The target is a BON domain-containing protein from Burkholderiales.

Target sequence: MKTDLQLKHDVEAELEWEPAVAASNIGVEVKDGVVTLAGHLASLREKIAAEQAAQRVGGVRALVVELDVRLPGDDMRTDADIAHIVREVLTDQFNK

Starting nanobody, numbered sequentially along the chain: EVQLVESGGGLVQAGGSLRLSCVASGITLEFDLLAWYRQPPGNERDWVATILLGRTAYADSVKGRFTVSRDNAKNTLYLQMNSLEPEDTATYYCWDYDYNIWGQGTLVTVSS

A model of the two together, with the target as the first chain:
Amino acid sequence: MKTDLQLKHDVEAELEWEPAVAASNIGVEVKDGVVTLAGHLASLREKIAAEQAAQRVGGVRALVVELDVRLPGDDMRTDADIAHIVREVLTDQFNK
Amino acid sequence: EVQLVESGGGLVQAGGSLRLSCVASGITLEFDLLAWYRQPPGNERDWVATILLGRTAYADSVKGRFTVSRDNAKNTLYLQMNSLEPEDTATYYCWDYDYNIWGQGTLVTVSS
């Protein structure tokens, strides 16, 4: 099993390798194999890419996502079904 | 520049099947929330289906008949339409949530 320090370094490296992610905007904390991602992001796709990158790392026992996505104000009035799905993604645990 | 291009529409008899494609350029679709919409003649665009990673959702009117999927290697979104009915006649559009871009549309006509 990796130490928490090694796991943190591995997650940070994976985020840096992911082209869809601006890794400098994402903080990584690890405690007892639980990885927390925190930060402010400009898009839903970046949040998804960051979550997928962290999950690719061996030794992650659980992923806690505290990534705030700033949605465009003009687009807040998208179709109700889409808005519901976006809300679920923004509030759901990664694996569910 | 990011573009989406739909294809695969046509004339089909009720009960038939079609598969629509939406090919993206300028972006990779893997992590995007993607949707199909349709606009019946003389009406507003209606939501049809959504895919995000492996999660899908469908309008009640198409559940069990339509399947949305994505092929990351081809950077293409698909809509498999089975058991088509005249009420499915519409121009079908693909849409990318974060970029807020639409394709040009592909016409599906279902004859009785």
């Amino acid at each position: 099993m990796k130490t928490d320090l090694q796991l943190k370094h591995d997650v940070e490296a994976e985020l840096e390798w992911e082209p869809a992610v601006a890794a400098s905007n994402i903080g990584v904390e690890v405690k007892d194999g639980v990885v927390t991602l925190a930060g402010h992001l400009a898009s839903l796709r970046e949040k998804i890419a960051a979550e997928q990158a962290a999950q690719r790392v061996g030794g992650v026992r659980a992923l806690v996502v505290e990534l705030d996505v700033r949605l465009p104000g003009d687009d807040m009035r998208t179709d109700a079904d889409i808005a519901h799905i976006v809300r679920e993604v923004l509030t759901d645990q990664f694996n569910k | 520049e990011v573009q989406l291009v739909e294809s695969g529409g046509g004339l089909v008899q009720a009960g038939g099947s079609l598969r629509l494609s939406c090919v993206a350029s300028g972006i990779t679709l893997e992590f995007d929330l993607l949707a199909w919409y349709r606009q019946p003649p003389g009406n507003e665009r209606d939501w049809v289906a959504t895919i995000l990673l492996g999660r899908t959702a469908y309008a009640d009117s198409v559940k069990g008949r339509f399947t949305v999927s994505r092929d990351n290697a081809k950077n293409t979104l698909y809509l498999q339409m089975n058991s088509l009915e005249p009420e499915d006649t519409a121009t079908y559009y693909c849409w990318d949530y974060d970029y807020n871009i639409w394709g040009q549309g592909t016409l599906v006509t279902v004859s009785s």

Nothing here was measured; all structures and outcomes come from computational prediction.

Round 1 introduced F31Y+Y99F, and predicted affinity increased. In CDR1, F31 had packed against the target's E18, A20, I48, A49 and Q52. Tyrosine kept that packing except for A20 and added hydrogen bonds to E18 and R56. In CDR3, position 99 lay against the target's R45 both before and after. The new hydrogen bonds are a plausible source of the gain, though the mutations were not tested separately. Both were carried into the working design.

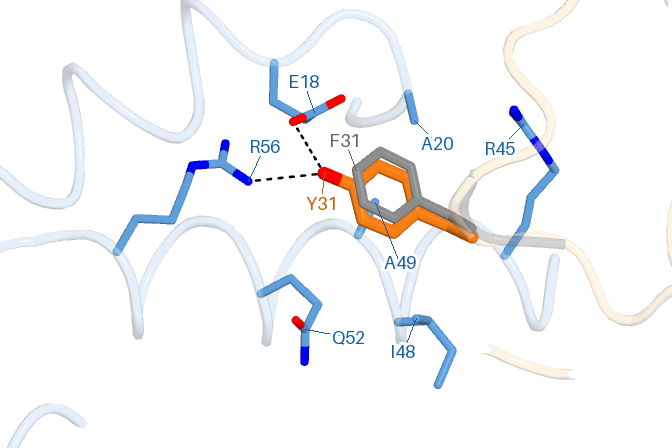
F31Y beside target residues E18, I48, Q52 and R56, with the old side chain in gray, the new one in orange and the target in blue. Throughout, dashed lines are the polar contacts of just the one model drawn; the text follows the consensus of the predictions, so the two can differ.

Round 2 tried Y97L in CDR3, which ranked far worse than the working design. Y97 had rested on a hydrophobic patch formed by the target's L44, L71, I82 and V86, and with leucine the complex could not be modelled with confidence. Leucine is hydrophobic too, so the patch probably needs the reach and flat surface of a ring. Y97 stayed.

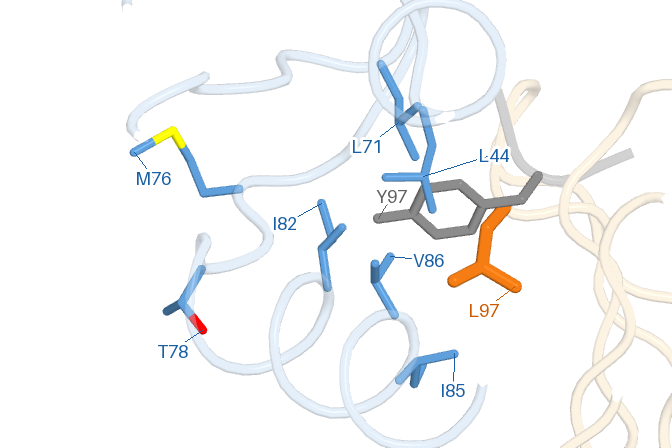
Y97L with target residues L44, L71, I82 and V86.

In round 3, Y31W+L52A scored far below the working design and was discarded. No reliable pose emerged. Tryptophan lacks the hydroxyl that Y31 offered to the target's E18 and R56, while alanine removes most of the CDR2 side chain that lay against the target's F94. Either change could have been responsible.

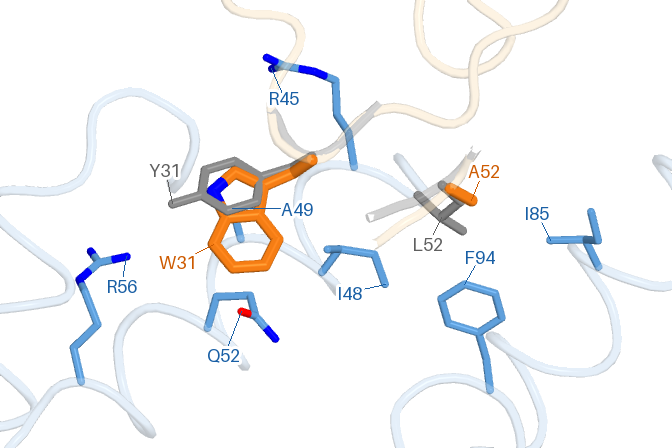
Y31W+L52A overlaid on the earlier pose, near target residues I48, Q52, R56 and F94.

With L53V+F99Q in round 4, the modelled interaction got much weaker, and the nanobody's placement became uncertain. L53 in CDR2 had touched the target's I48 and F94, which the shorter valine may not reach. Glutamine at 99 took away the ring that lay against the target's R45. The two effects could not be separated, and neither mutation was kept.

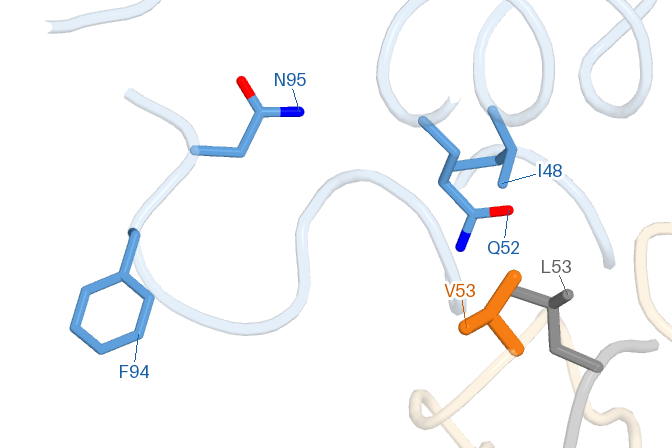
L53V with target residues I48, Q52 and F94.

Round 5 made the single CDR1 mutation L33S, and predicted affinity decreased sharply. L33 had packed against L44 and I85, which belong to different helical stretches of the target. Serine gave no dependable pose, probably because a small polar side chain leaves the hydrophobic space between them unfilled. Leucine was retained.

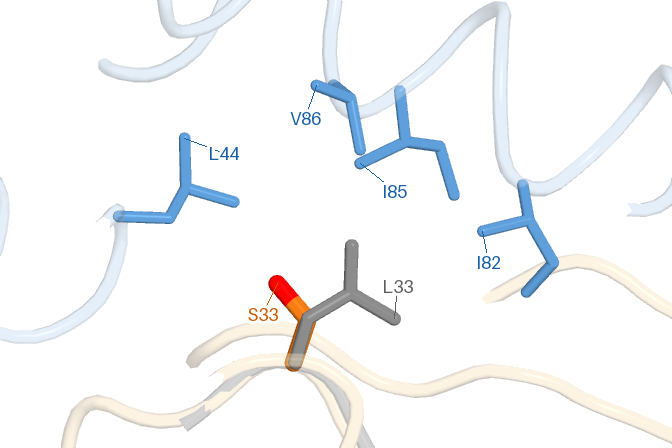
L33S overlaid on the earlier pose, with target residues L44, I82, I85 and V86.

Y31F+L33V, in round 6, ranked far worse and was dropped. The prediction did not settle on a binding mode. The pair removed the hydroxyl bonded to the target's E18 and R56 and shortened the side chain facing its L44 and I85. Since the starting design had formed an interface with F31, valine is the likelier cause, although it was not tested alone.

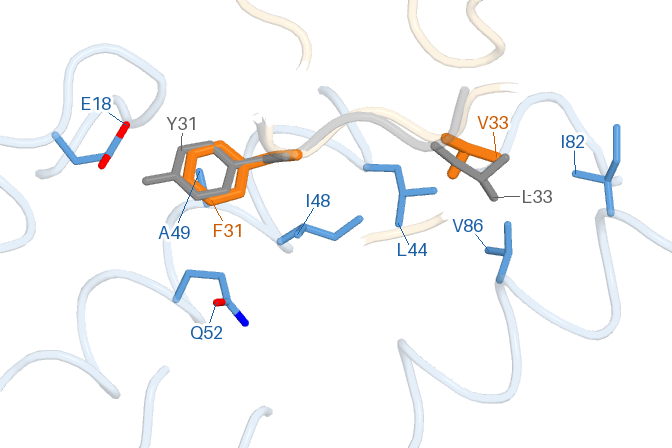
Y31F+L33V with target residues E18, L44, I48, Q52 and I82.

Round 7 combined Y31F+L53F, which scored far below the working design and had no trustworthy pose. Position 31 again lost its hydrogen-bonding group, and the leucine touching the target's I48 and F94 became a larger, more rigid ring. Crowding at 53 is a reasonable guess, but the missing hydroxyl may have contributed. The working design was unchanged.

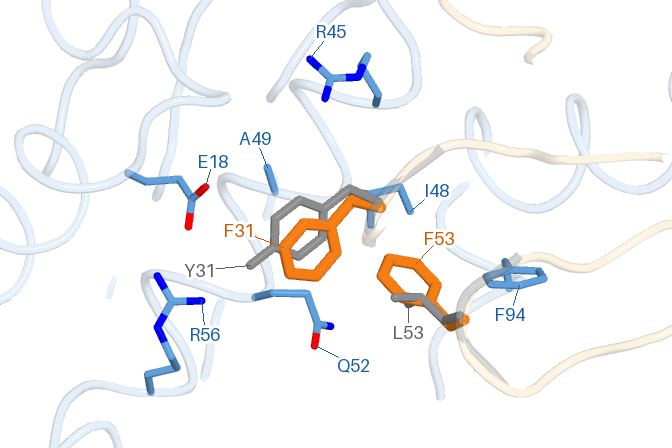
Y31F+L53F overlaid on the earlier pose, near target residues E18, I48, R56 and F94.

In round 8, R55Q in CDR2 made the modelled interaction weaker. R55 had formed a salt bridge with the target's E88 and packed against F94, whereas glutamine only grazed E88 and V89. A shorter, neutral side chain seems unable to replace either the charge pairing or the packing, so arginine stayed.

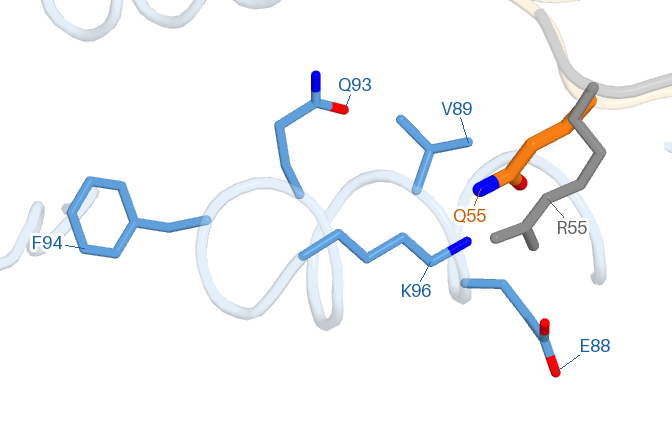
R55Q with target residues E88, V89 and F94.

Round 9 tested R55K, and predicted affinity decreased. Lysine kept the salt bridge to the target's E88 but lost the contact with F94. The surroundings shifted too: the nanobody's L52 moved from F94 to I85 and V89, its L33 left I85, and its Y37 picked up I82. Positive charge alone was apparently insufficient, perhaps because arginine's flat guanidinium group also packs well against an aromatic ring. The mutation was set aside.

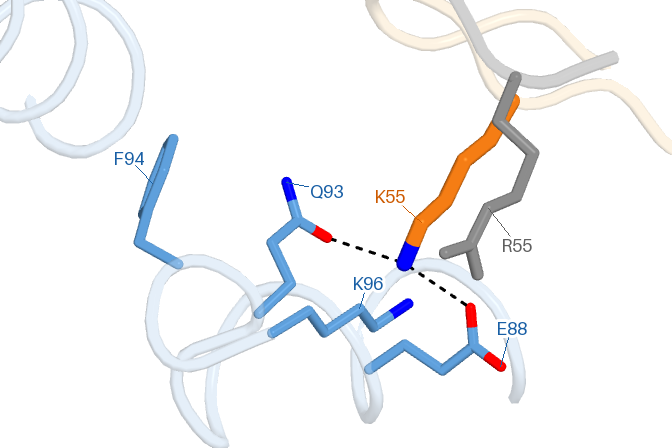
R55K with target residues E88, F94 and K96.

T28S in CDR1, tried in round 10, ranked about level with the working design. Threonine and serine both made a backbone hydrogen bond to the target's R45, which would explain why losing a side-chain methyl group mattered little. T28 was left in place.

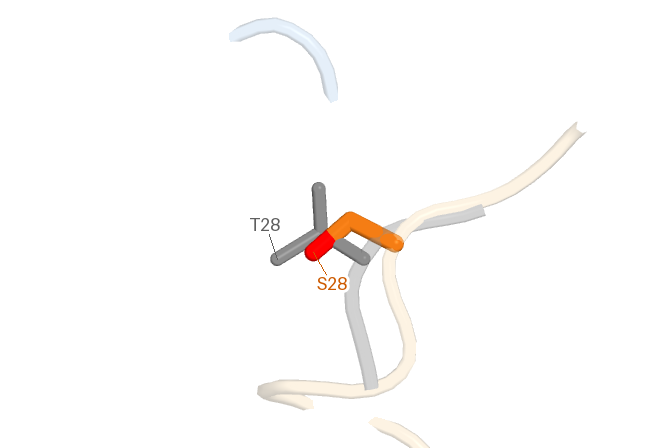
T28S, with no target residue near enough to be drawn.

Round 11 brought in L52H, which scored far below the working design. L52 had lain against the target's F94, and with histidine there was no convincing model of the complex. A polar ring probably fits poorly where an aliphatic side chain met a nonpolar surface. L52 was kept.

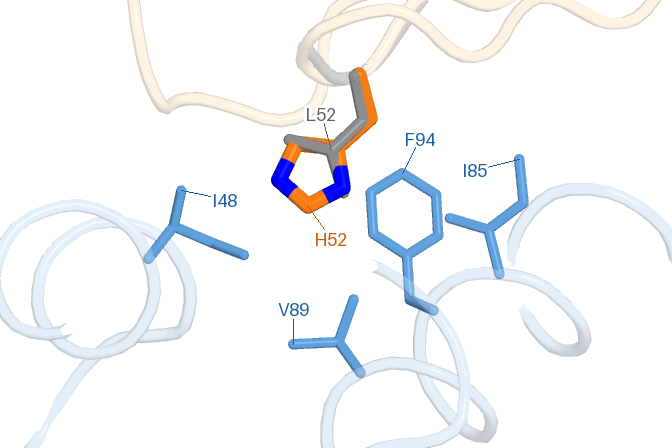
L52H overlaid on the earlier pose, with target residues I48, I85, V89 and F94.

For Y31D+R55Y in round 12, predicted affinity decreased steeply, and the pose was unreliable. Aspartate removed the ring covering the target's I48, A49 and Q52 and would put a negative charge near its E18. Tyrosine at 55 could not form the salt bridge to the target's E88. Both are plausible liabilities, and neither was adopted.

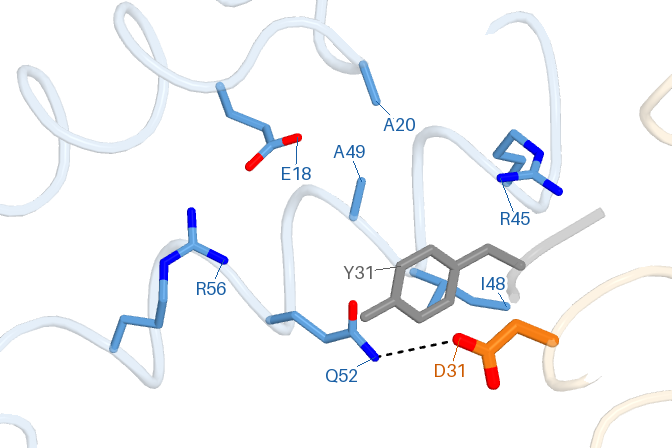
Y31D with target residues E18, I48, A49, Q52 and R56.

Round 13 tried I27Y in CDR1, and the modelled interaction got much weaker, with no well-defined pose. I27 had only brushed the target's R45, so the contacts do not explain a loss this large. The bulkier side chain may have disturbed the shape of the loop. Isoleucine remained.

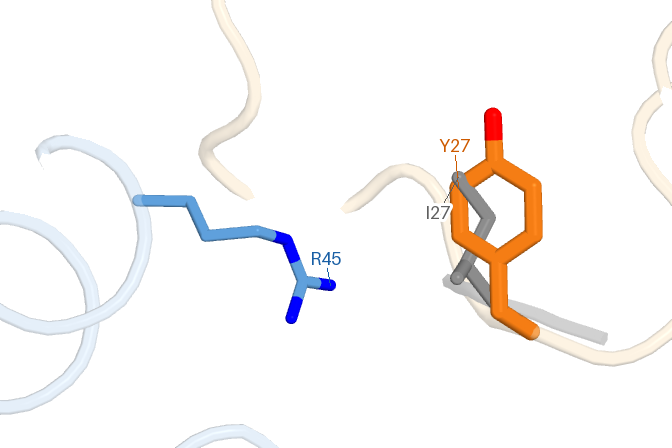
I27Y overlaid on the earlier pose, near target residue R45.

In round 14, R55W ranked worse and was not carried forward. Tryptophan packed against the target's K96, giving up both the E88 salt bridge and the F94 contact. Taken with the glutamine and lysine variants, this suggests that the position benefits from making those interactions together, as only arginine did.

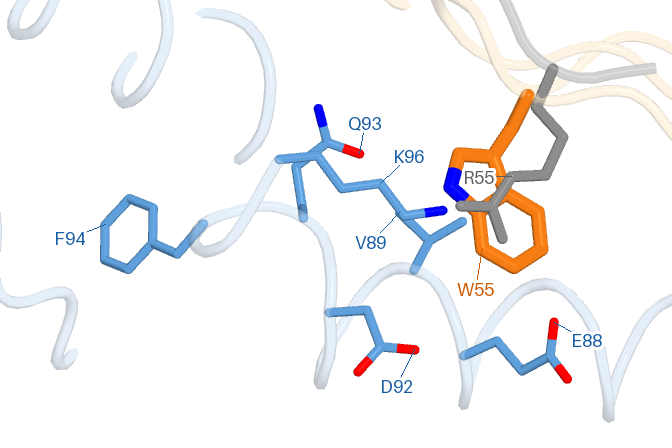
R55W with target residues E88, F94 and K96.

Round 15 made the CDR3 mutation Y97F, and predicted affinity increased. Phenylalanine packed against the same target residues as tyrosine: L44, L71, I82 and V86. Nearby, the nanobody's W95 and framework W102 gained contacts with the target's R77. Tyrosine's hydroxyl had made no hydrogen bond to the target, so removing it probably suited the hydrophobic patch while preserving the ring that leucine lacked. F97 joined the working design.

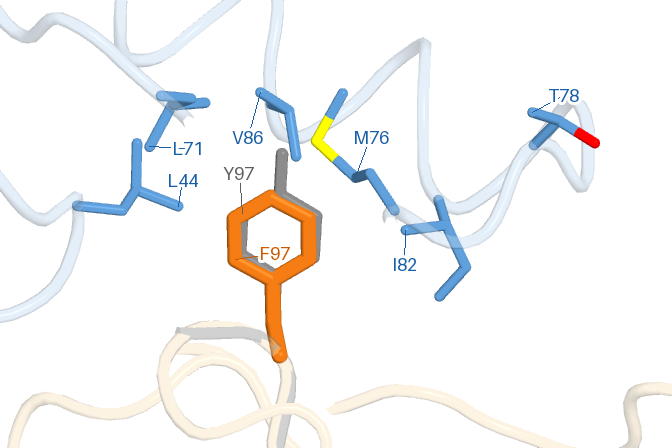
Y97F with target residues L44, L71, I82 and V86.

D32I+L53H, in round 16, scored far below the new working design and could not be placed on the target with confidence. D32 in CDR1 had packed against the target's R45 and formed a salt bridge with it, which isoleucine cannot do. Histidine brought polarity to a position where L53 touched the target's I48, Q52 and F94. The loss could not be assigned to either mutation, and both were discarded.

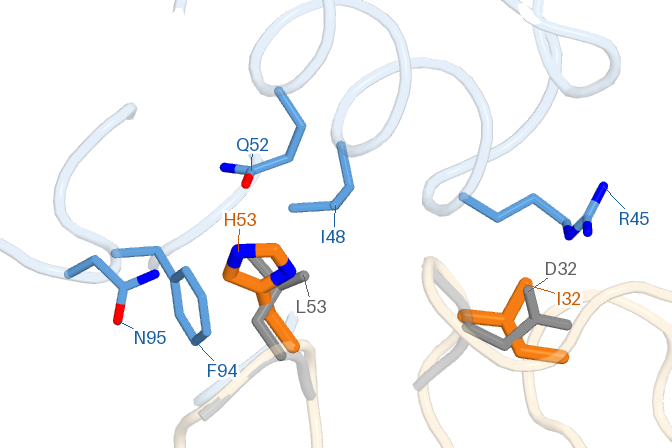
D32I+L53H overlaid on the earlier pose, with target residues R45, I48, Q52 and F94.

With Y31A+L33A in round 17, the modelled interaction got much weaker, and no credible pose remained. In the working design, Y31 packed against the target's E18, I48, A49 and Q52 and hydrogen-bonded to R56, while L33 touched L44, I82 and I85. Trimming both to methyl groups presumably removed too much of CDR1's contact surface. The pair was not kept.

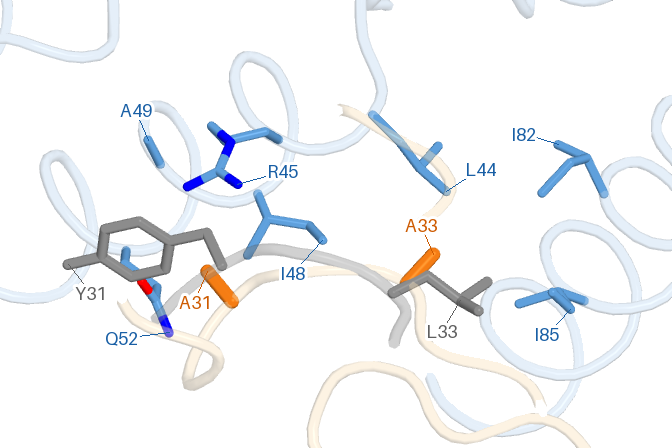
Y31A+L33A with target residues L44, I48, A49, Q52, I82 and I85.

The best design overall was the working design from round 15, carrying F31Y+Y97F+Y99F. It ranked far better than the starting nanobody, and its interface was predicted with confidence.

Final sequence: EVQLVESGGGLVQAGGSLRLSCVASGITLEYDLLAWYRQPPGNERDWVATILLGRTAYADSVKGRFTVSRDNAKNTLYLQMNSLEPEDTATYYCWDFDFNIWGQGTLVTVSS

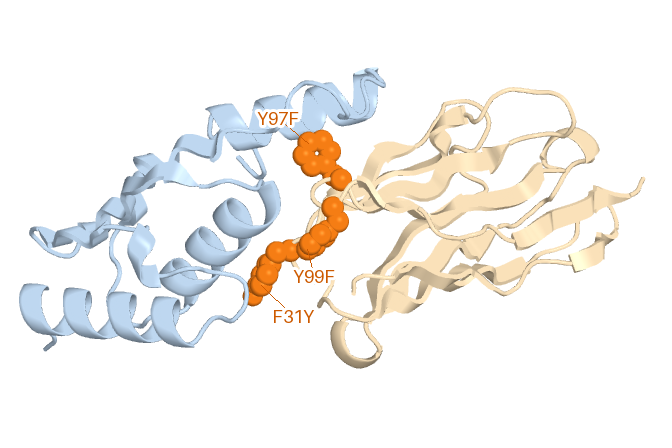
The final complex, with the target in pale blue, the nanobody in pale orange and the side chains that differ from the start as orange spheres.

Against this target, the predictions favor close hydrophobic packing flanked by specific polar contacts. Nanobody position 97 did best with phenylalanine on the target's L44, L71, I82 and V86, with leucine at 33 covering L44, I82 and I85. Leucines at 52 and 53 were preferred against the target's I48 and F94, although 53 was only varied alongside other positions. At 31, the favored designs carried tyrosine, which lies across the target's I48, A49 and Q52 and hydrogen-bonds to R56. At 55, arginine was preferred for reaching both the target's E88 and F94.

The target's R45 was surrounded by the nanobody's D32 salt bridge, the F99 ring and backbone hydrogen bonds involving T28 and D98. Its R77 to I85 stretch was met by the nanobody's Y37, W47, T50, W95 and W102, which, like D98, were never varied. Position 28 tolerated serine. The predictions argue against small or polar side chains at the hydrophobic positions, leucine in place of the ring at 97, tyrosine at 27, and replacing R55, even with lysine.